The binder studied here covers a patch of strands and loops on a putative TonB box-like protein, a surface that mixes aromatic, polar and charged side chains. All the structures and binding outcomes below come from computation, and none has been measured.

Target sequence: MFYRHYKGNDYYVLGVVKQGVNPEKAKGYLSATHTETGHVQPVFLYENGFHANIDDSLILYIDTQGNYWLRPEEMFFEYVEVDGQSVRRFTPFNPRTMGGN

Starting antibody Fv: VH: QVQLQQSGPELVRPGVSVKISCKGSGHPSEHEFIHWVRQSHVKSLEWIGVINLEEGGQNYNQRFKGKATMTVDKSSSTAYLELARLTSEDSAIYYCSRRSYVGRTIENYWGQGTTLTVSS VL: DIMLTQSPLSLPVSLGDQASISCRSSQGPWKYYGNFDLEWYLQKPGQSPKLLIYKTSNRASGVPDRFSGSGSGTDFILKISRVEAEDLGVYYCFQNVSKTSTFGGGTKLEIK

Predicted starting complex, target first:
Amino acid sequence: MFYRHYKGNDYYVLGVVKQGVNPEKAKGYLSATHTETGHVQPVFLYENGFHANIDDSLILYIDTQGNYWLRPEEMFFEYVEVDGQSVRRFTPFNPRTMGGN
Amino acid sequence: QVQLQQSGPELVRPGVSVKISCKGSGHPSEHEFIHWVRQSHVKSLEWIGVINLEEGGQNYNQRFKGKATMTVDKSSSTAYLELARLTSEDSAIYYCSRRSYVGRTIENYWGQGTTLTVSS
Amino acid sequence: DIMLTQSPLSLPVSLGDQASISCRSSQGPWKYYGNFDLEWYLQKPGQSPKLLIYKTSNRASGVPDRFSGSGSGTDFILKISRVEAEDLGVYYCFQNVSKTSTFGGGTKLEIK
């Protein structure tokens, strides 16, 4: 699903990353950067989801440059104050409305 | 071109605190980080921690918890490193390093360093 | 924490020589880490460190192709095919894949 950050940048959410890694179930992996620690970590691709060695629920998303990011789920969906107004950190949008309002 | 300007050298007595600044140009994205690193003759390069410039997430090397405090002033695009209860073992050059993700590459810039001397 | 052990501590060379610098990690990327993202930095005398290699083998922007990185398991190598005077300084490996990022102890590349 496509989301717009309140600074205007666009992202695509791939899913929620779950705790616990079983190497026998992994079909592949990708490297993602944690938005709060700056560390690069593997995210393992399962048949029906994403798993990593994590202690928090994370949103996996990709930017327009092809970089993968991990952000705490609570933080992804929270409201933030921008110029005295409460806005979503990330707002879902339909890409067919190019240039958005 | 990104430039990181650090505050000038510090000569201080033991037991005090100091606050080092690291100012960048331009507006950071939500995916930009400052790493703090120190360098001494004895222990070469030591990673202190990392802070996200926009949204403030941070992570410390355990060895520096209670010693170092990282903050960001978003309005001035300035990161700060505060060092508490200084001893001569804290004498070092302190660097900030900015990491940005651009296309399929990583851009990495370092400040010029801030020399801290704690008198014995 | 992942400890990085560099060797040698000092590497004397003549200009034009090939140089190899080793970095060994205390933990492998094998089960849960996937690819191990190791970085290499050069600190020239009187300067701040500068990134040379990221993700084990990718050259940073502006880094000459005489620099190459590789790695297998816990063992990583930086190679310089023909050492030039501007390559002299201290080389550090660095990992940013665990909660605590760490540097190697450094390898000084110097003239015989």

Binder residues are marked HC (heavy chain) or LC (light chain) and numbered sequentially along each chain; unmarked residues belong to the target. Each design is compared with the baseline, the best design so far.

Problem. HC Glu55 forms salt bridges with Arg71 and Arg89, while HC Val50, HC Gly103 and LC Tyr33 only graze the target. Are HC Val50→Ile, HC Glu55→Arg, HC Gly103→Pro and LC Tyr33→Ser together expected to increase affinity?

Solution. No; a decrease is expected. HC Arg55 pairs with Glu36 but brings positive charge close to Arg71 and Arg89. That repulsion is a plausible cause, though the other mutations may contribute.

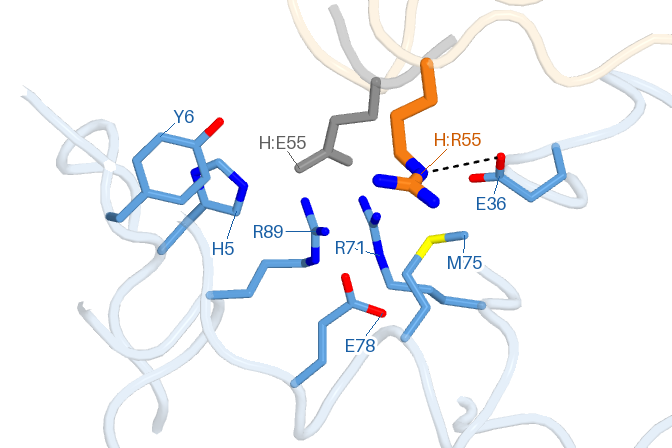
HC Glu55→Arg near Glu36, Arg71 and Arg89, with the old side chain gray, the new one orange and target residues blue. These views use one predicted model apiece and draw its polar contacts as dashes; a bond that most other predictions lack is treated as absent in the text.

Problem. HC Ser29 brushes Lys7, HC His31 hydrogen-bonds to Tyr61 beside Tyr11 and Trp69, and HC Phe33 rests against Thr33, Thr35, Gly38 and Trp69. Would adopting HC Ser29→Tyr, HC His31→Asp and HC Phe33→Leu improve our hit?

Solution. No, a large setback is predicted, and the binder cannot be placed reliably. Removing both rings next to Trp69 may be costly, but no mutation is isolated.

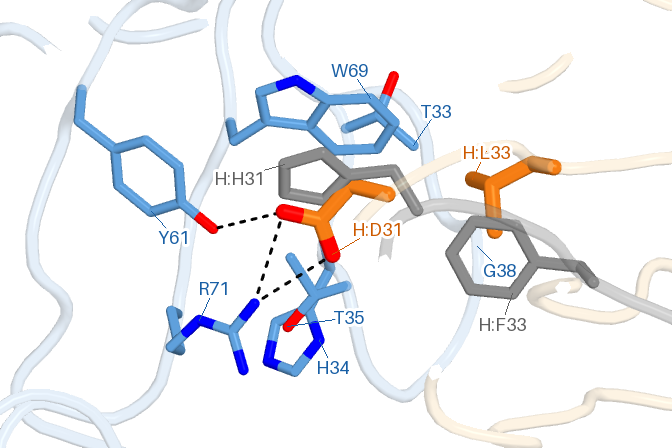
HC His31→Asp and HC Phe33→Leu with Thr35, Tyr61 and Trp69.

Problem. HC Ser29 brushes Lys7, HC Gln58 shares a backbone hydrogen bond with Glu36, LC Lys31 has no lasting contact, and LC Tyr32 touches Pro23. With HC Ser29→Gly, HC Gln58→Ala, LC Lys31→Tyr and LC Tyr32→Ser, does the binder hold on more tightly?

Solution. Seemingly not; its modelled grip loosens. LC Tyr31 reaches Pro42 and Phe44, but the Pro23 contact and the backbone bond disappear, perhaps outweighing that gain.

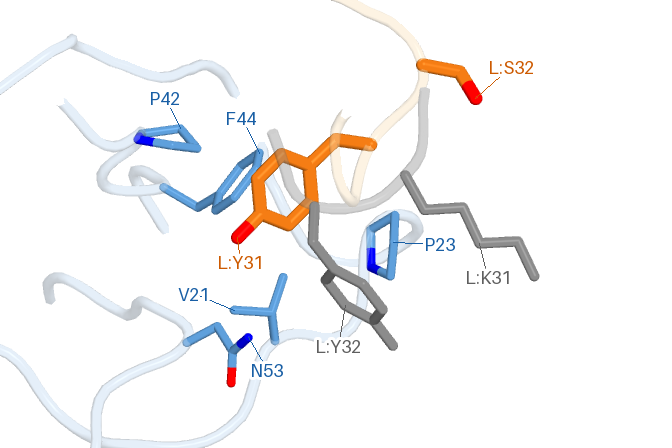
LC Lys31→Tyr and LC Tyr32→Ser with Pro23, Pro42 and Phe44.

Problem. HC Glu54 hydrogen-bonds to Tyr6 and pairs with Lys7. LC Ser98 bonds to His39 through its backbone, and LC Ser101 skims the same residue. Should HC Glu54→Thr, LC Ser98→Val and LC Ser101→Leu increase affinity?

Solution. No; a large decrease is expected, with no dependable binding arrangement. Threonine is short and uncharged, so a lost salt bridge is one suspect.

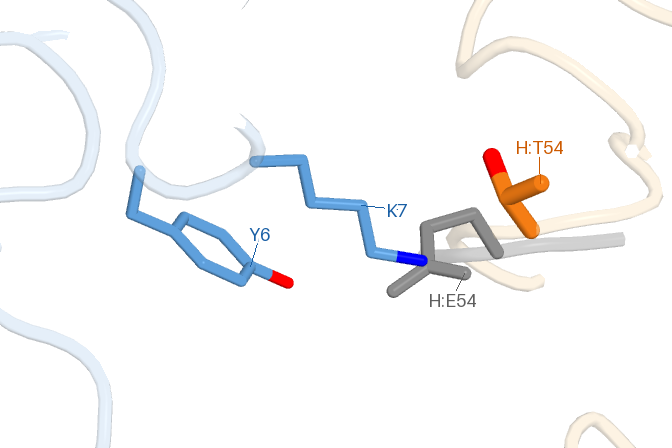
HC Glu54→Thr with Tyr6 and Lys7.

Problem. The backbone of HC Gly57 bonds to Glu36, LC Tyr32 touches Pro23, and LC Tyr33 grazes Pro42 and Phe44. Would HC Gly57→Leu, LC Tyr32→Phe and LC Tyr33→Ser improve on the baseline?

Solution. No, the prediction is a major setback, and the binder's placement is uncertain. Glycine permits backbone shapes that leucine disfavors, which may matter beside Glu36.

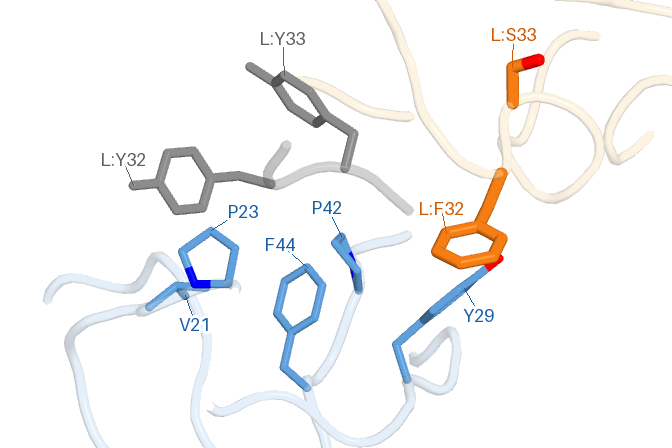
LC Tyr32→Phe and LC Tyr33→Ser, overlaid on the baseline's pose, with Pro23, Pro42 and Phe44.

Problem. HC Gly56 lightly touches Glu36, HC Gly103 skims Gln65 and Asn67, the LC Asn35 backbone bonds to Tyr29, and LC Asp37 brushes Val40. Do HC Gly56→Pro, HC Gly103→Ile, LC Asn35→Pro and LC Asp37→Arg tighten the hold?

Solution. Seemingly not; the predicted grip loosens greatly, and no trustworthy complex emerges. Proline restricts the backbone and lacks an amide hydrogen, so either new proline could distort its loop.

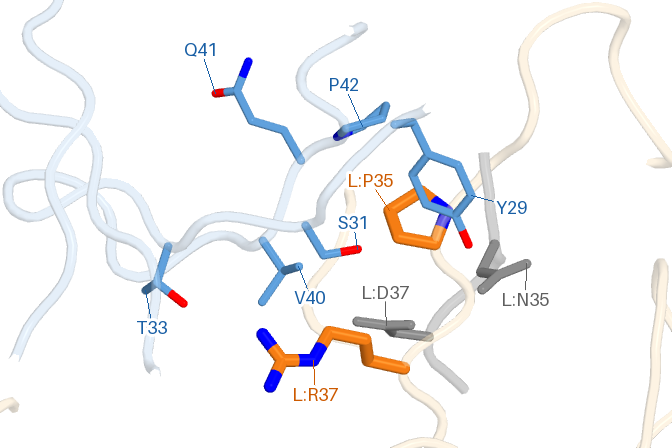
LC Asn35→Pro and LC Asp37→Arg with Tyr29, Ser31 and Val40.

Problem. LC Ser98 hydrogen-bonds to His39 through its backbone. Is LC Ser98→Phe alone expected to increase affinity?

Solution. No; essentially no change is expected, and the baseline stays. The bond survives and the ring finds no partner, which suggests that the backbone does the work here.

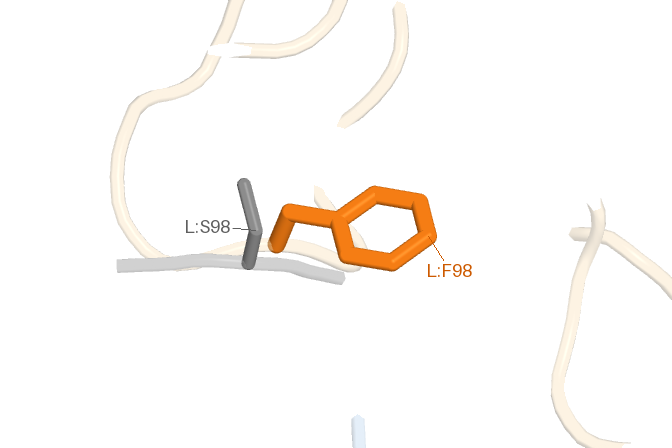
LC Ser98→Phe, with no target residue close enough to draw.

Problem. HC His31 sits against Tyr11, Tyr61 and Trp69, hydrogen-bonding to Tyr61. Would swapping the baseline for HC His31→Phe improve our hit?

Solution. No, it is predicted to be a lateral change, and is not kept. Phenylalanine gives up the hydrogen bond but lies against Thr35 and Trp69, so its packing may compensate.

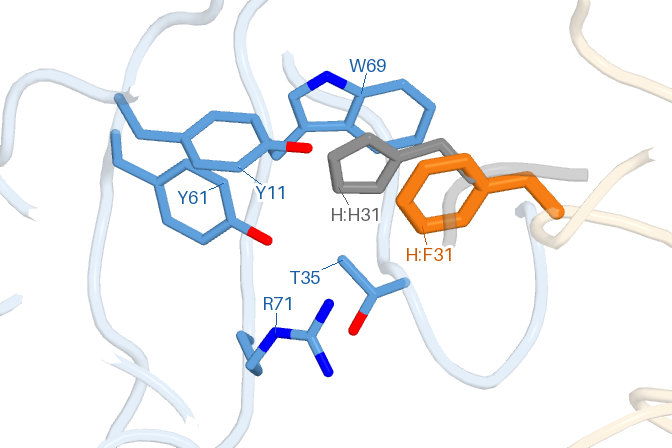
HC His31→Phe with Tyr11, Thr35, Tyr61 and Trp69.

Problem. HC Phe33 contacts Thr33, Thr35, Gly38 and Trp69. Does the HC Phe33→Leu variant hold on more tightly?

Solution. Seemingly yes, by prediction, and it becomes the baseline. Leucine lies against Glu36 instead, HC Asn52 gains a hydrogen bond to Glu36, and HC His31 reaches Thr35. The smaller side chain may let this target loop settle closer. The earlier setback involving this leucine therefore probably arose from its companion mutations or their combination.

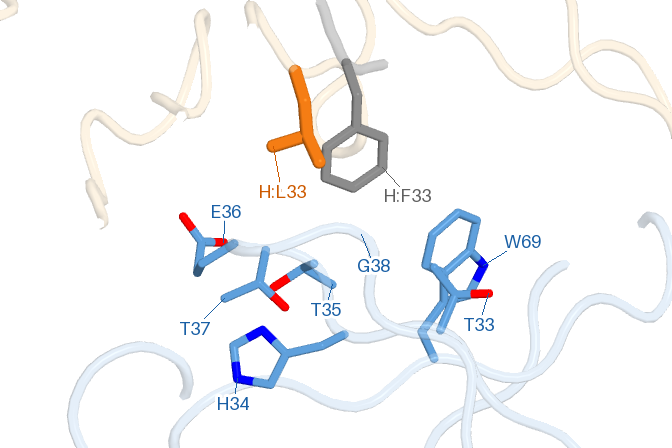
HC Phe33→Leu with Thr35, Glu36, Gly38 and Trp69.

Problem. HC Leu33 touches Glu36, HC Asn52 bonds to Glu36 and the Thr35 backbone, HC Gly57 grazes Glu36 and Met75, and LC Tyr33 rests on Phe44. Are HC Leu33→Phe, HC Asn52→His, HC Gly57→Met and LC Tyr33→Glu expected to raise affinity?

Solution. No; a steep drop is expected, with the binding arrangement unresolved. All the HC mutations add bulk around Glu36, so crowding is plausible.

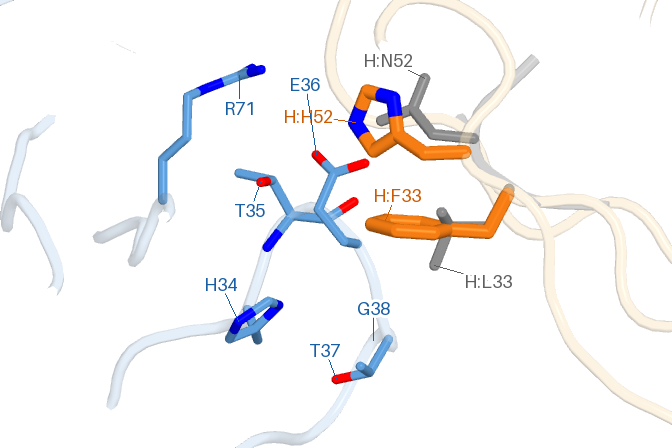
HC Leu33→Phe and HC Asn52→His, overlaid on the baseline's pose, with Thr35, Glu36 and Thr37.

Problem. HC Tyr101 leans on Trp69, LC Tyr32 now has no lasting contact, LC Lys55 brushes Val40, and LC Asn96 bonds to the Thr37 backbone beside His39. Would HC Tyr101→Asn, LC Tyr32→Arg, LC Lys55→Asp and LC Asn96→Asp improve our hit?

Solution. No, a setback is predicted. HC Asn101 still touches Trp69, though it is smaller than tyrosine. LC Asp96 trades the Thr37 bond for a backbone bond to His39. Either change might weaken the fit.

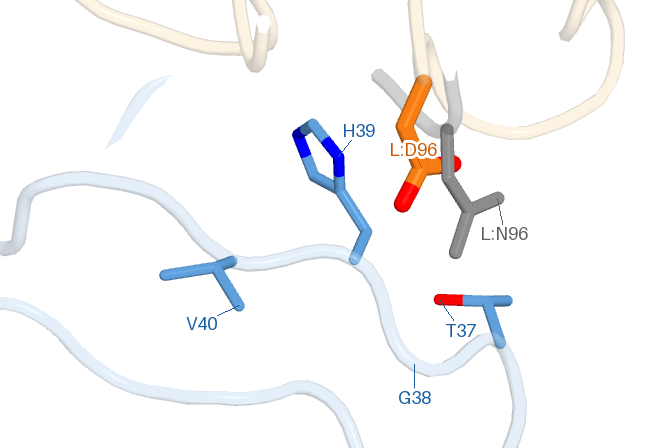
LC Asn96→Asp with Thr37, His39 and Val40.

Problem. HC Glu30 hydrogen-bonds to Asn9 and Tyr11, HC Val50 touches Thr37, and HC Asn52 bonds to Thr35 and Glu36. Do HC Glu30→Met, HC Val50→His and HC Asn52→Arg give a tighter hold?

Solution. Seemingly not; the computed grip loosens sharply. HC Met30 reaches Phe90 but loses the hydrogen bonds. HC Arg52 keeps the Thr35 bond and pairs with Glu36, yet approaches Arg71, where repulsion may offset the benefit.

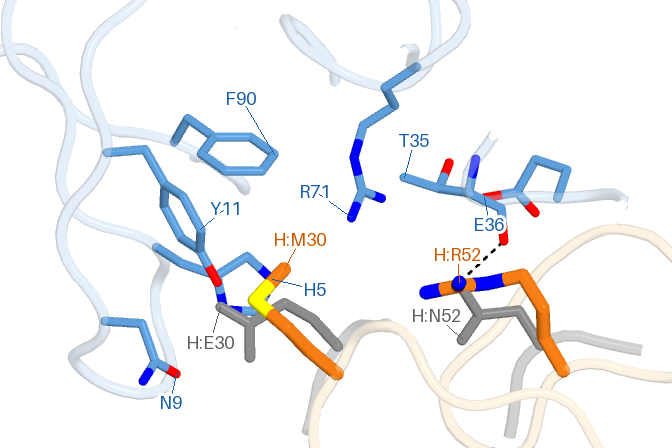
HC Glu30→Met and HC Asn52→Arg with Asn9, Tyr11, Glu36 and Arg71.

Problem. HC Glu55 bonds to His5 and pairs with Arg71 and Arg89. LC Lys99 grazes the target's Asp55, while HC Thr105 and LC Lys31 lack stable contacts. Should HC Glu55→Asp, HC Thr105→Ser, LC Lys31→Glu and LC Lys99→Leu increase affinity?

Solution. Yes, an increase is expected, and all four enter the baseline. HC Asp55 keeps the Arg71 bridge and touches Met75, despite lying near Glu36. HC Glu54 shifts from Lys7 to Arg71. The shorter acid may make room for its neighbor, but the mutations away from the interface could also contribute.

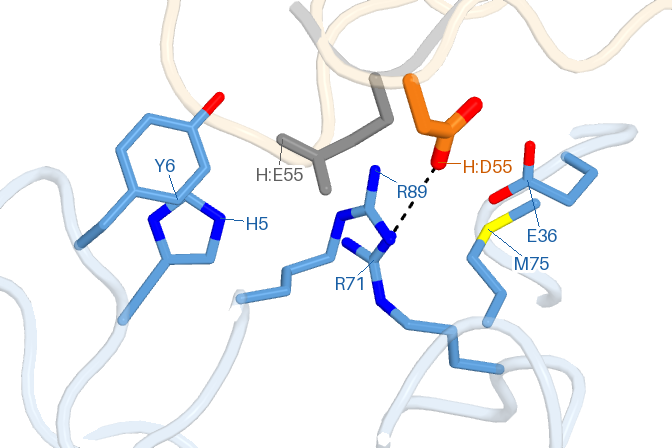
HC Glu55→Asp with Glu36, Arg71, Met75 and Arg89.

Problem. HC Asn52 bonds to the Thr35 backbone, HC Glu54 pairs with Arg71 and Arg89, and LC Tyr32 again touches Pro23. Would HC Asn52→Glu, HC Glu54→Asp and LC Tyr32→Ser improve on the baseline?

Solution. No, a severe setback is predicted. HC Glu52 loses the Thr35 bond and sets its negative charge beside Glu36. HC Asp54 pairs with Lys7 instead of the arginines, and HC Asp55 loses Arg71. Poorer charge matching is a likely cause.

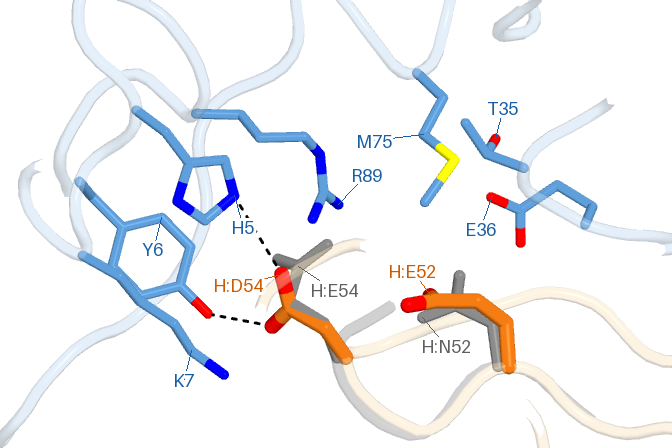
HC Glu54→Asp and HC Asn52→Glu with Lys7, Thr35, Glu36 and Arg89.

Problem. HC Leu33 touches Glu36 and Thr37, HC Gly57 skims Glu36, LC Tyr32 meets Pro23, and LC Asp37 meets Val40. With HC Leu33→Phe, HC Gly57→Ala, LC Tyr32→Ser and LC Asp37→Tyr, does the binder hold on more tightly?

Solution. Seemingly not; its modelled grip is far looser. HC Phe33 returns to Trp69 and LC Tyr37 bonds to Ser31, but the whole binder shifts and HC His31 leaves Thr35. The added bulk may force a less favorable seating.

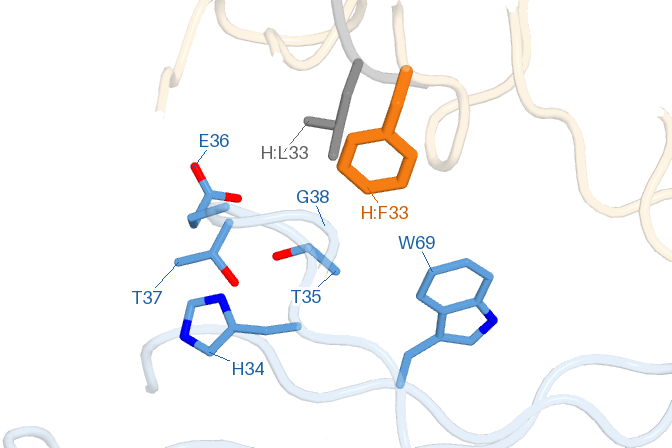
HC Leu33→Phe with Thr35, Glu36, Gly38 and Trp69.

Problem. HC Asn52 lies against Glu36 and hydrogen-bonds to the Thr35 backbone. Is HC Asn52→Leu alone expected to increase affinity?

Solution. No; a large decrease is expected, and no reliable placement is found. Leucine is similar in size but its side chain cannot hydrogen-bond, suggesting that polarity matters. That alone is apparently insufficient, since the far poorer design with HC Arg52 kept the bond.

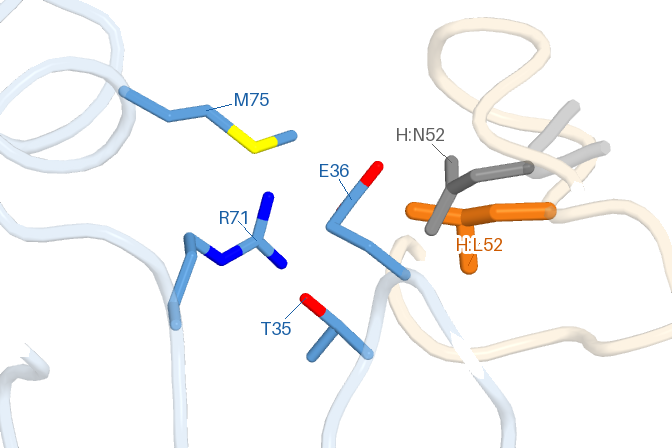
HC Asn52→Leu with Thr35, Glu36 and Arg71.

Problem. HC Gln58, LC Pro29 and LC Thr100 make no persistent contact with the target. Would adopting HC Gln58→Ala, LC Pro29→Leu and LC Thr100→Asn improve our hit?

Solution. Yes, an improvement is predicted, and all three are kept. The new residues also stay clear of the target, although HC Asn59 gains contact with Thr37. The contacts do little to explain this result.

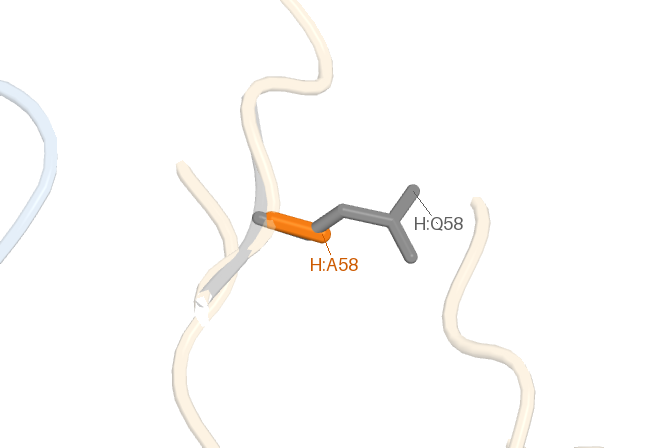
HC Gln58→Ala, with no target residue close enough to draw.

This last design is the best overall and is predicted to bind far better than the start. It carries HC Phe33→Leu, HC Glu55→Asp, HC Gln58→Ala, HC Thr105→Ser, LC Pro29→Leu, LC Lys31→Glu, LC Lys99→Leu and LC Thr100→Asn.

Final sequence: VH: QVQLQQSGPELVRPGVSVKISCKGSGHPSEHELIHWVRQSHVKSLEWIGVINLEDGGANYNQRFKGKATMTVDKSSSTAYLELARLTSEDSAIYYCSRRSYVGRSIENYWGQGTTLTVSS VL: DIMLTQSPLSLPVSLGDQASISCRSSQGLWEYYGNFDLEWYLQKPGQSPKLLIYKTSNRASGVPDRFSGSGSGTDFILKISRVEAEDLGVYYCFQNVSLNSTFGGGTKLEIK

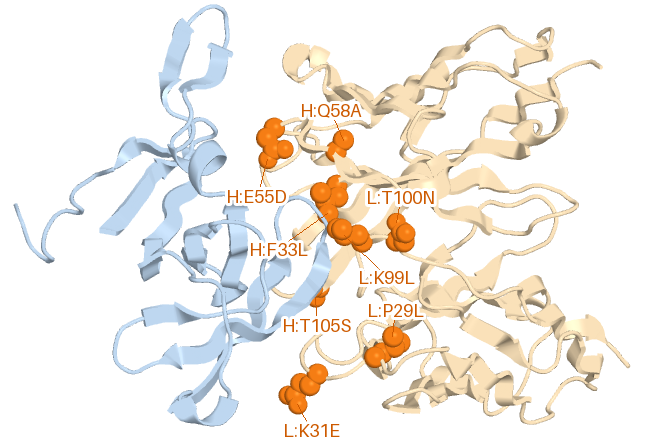
The final complex, with the target pale blue, the binder pale orange and side chains that differ from the start as orange spheres.

The predictions favor a compact fit around the target's Thr35–Thr37 loop. The clearest evidence, from single mutations, supports leucine over phenylalanine at HC 33 and asparagine over leucine at HC 52. They also favor acids facing Arg71 and Arg89, namely HC Glu54 and HC Asp55, though these positions change only in combinations.

Elsewhere, the modelled interface relies on HC Glu30 bonding to Asn9 and Tyr11, rings at HC 31 and HC 101 against Trp69, and LC Asn96 bonding to Thr37 and His39. HC 31 accepts histidine or phenylalanine, and LC 98, which bonds through its backbone, accepts serine or phenylalanine.

With the caution that grouped mutations share the blame, the predictions argue against positive charge near Arg71, an acid at HC 52 beside Glu36, and replacing HC Gly57 with anything bulkier.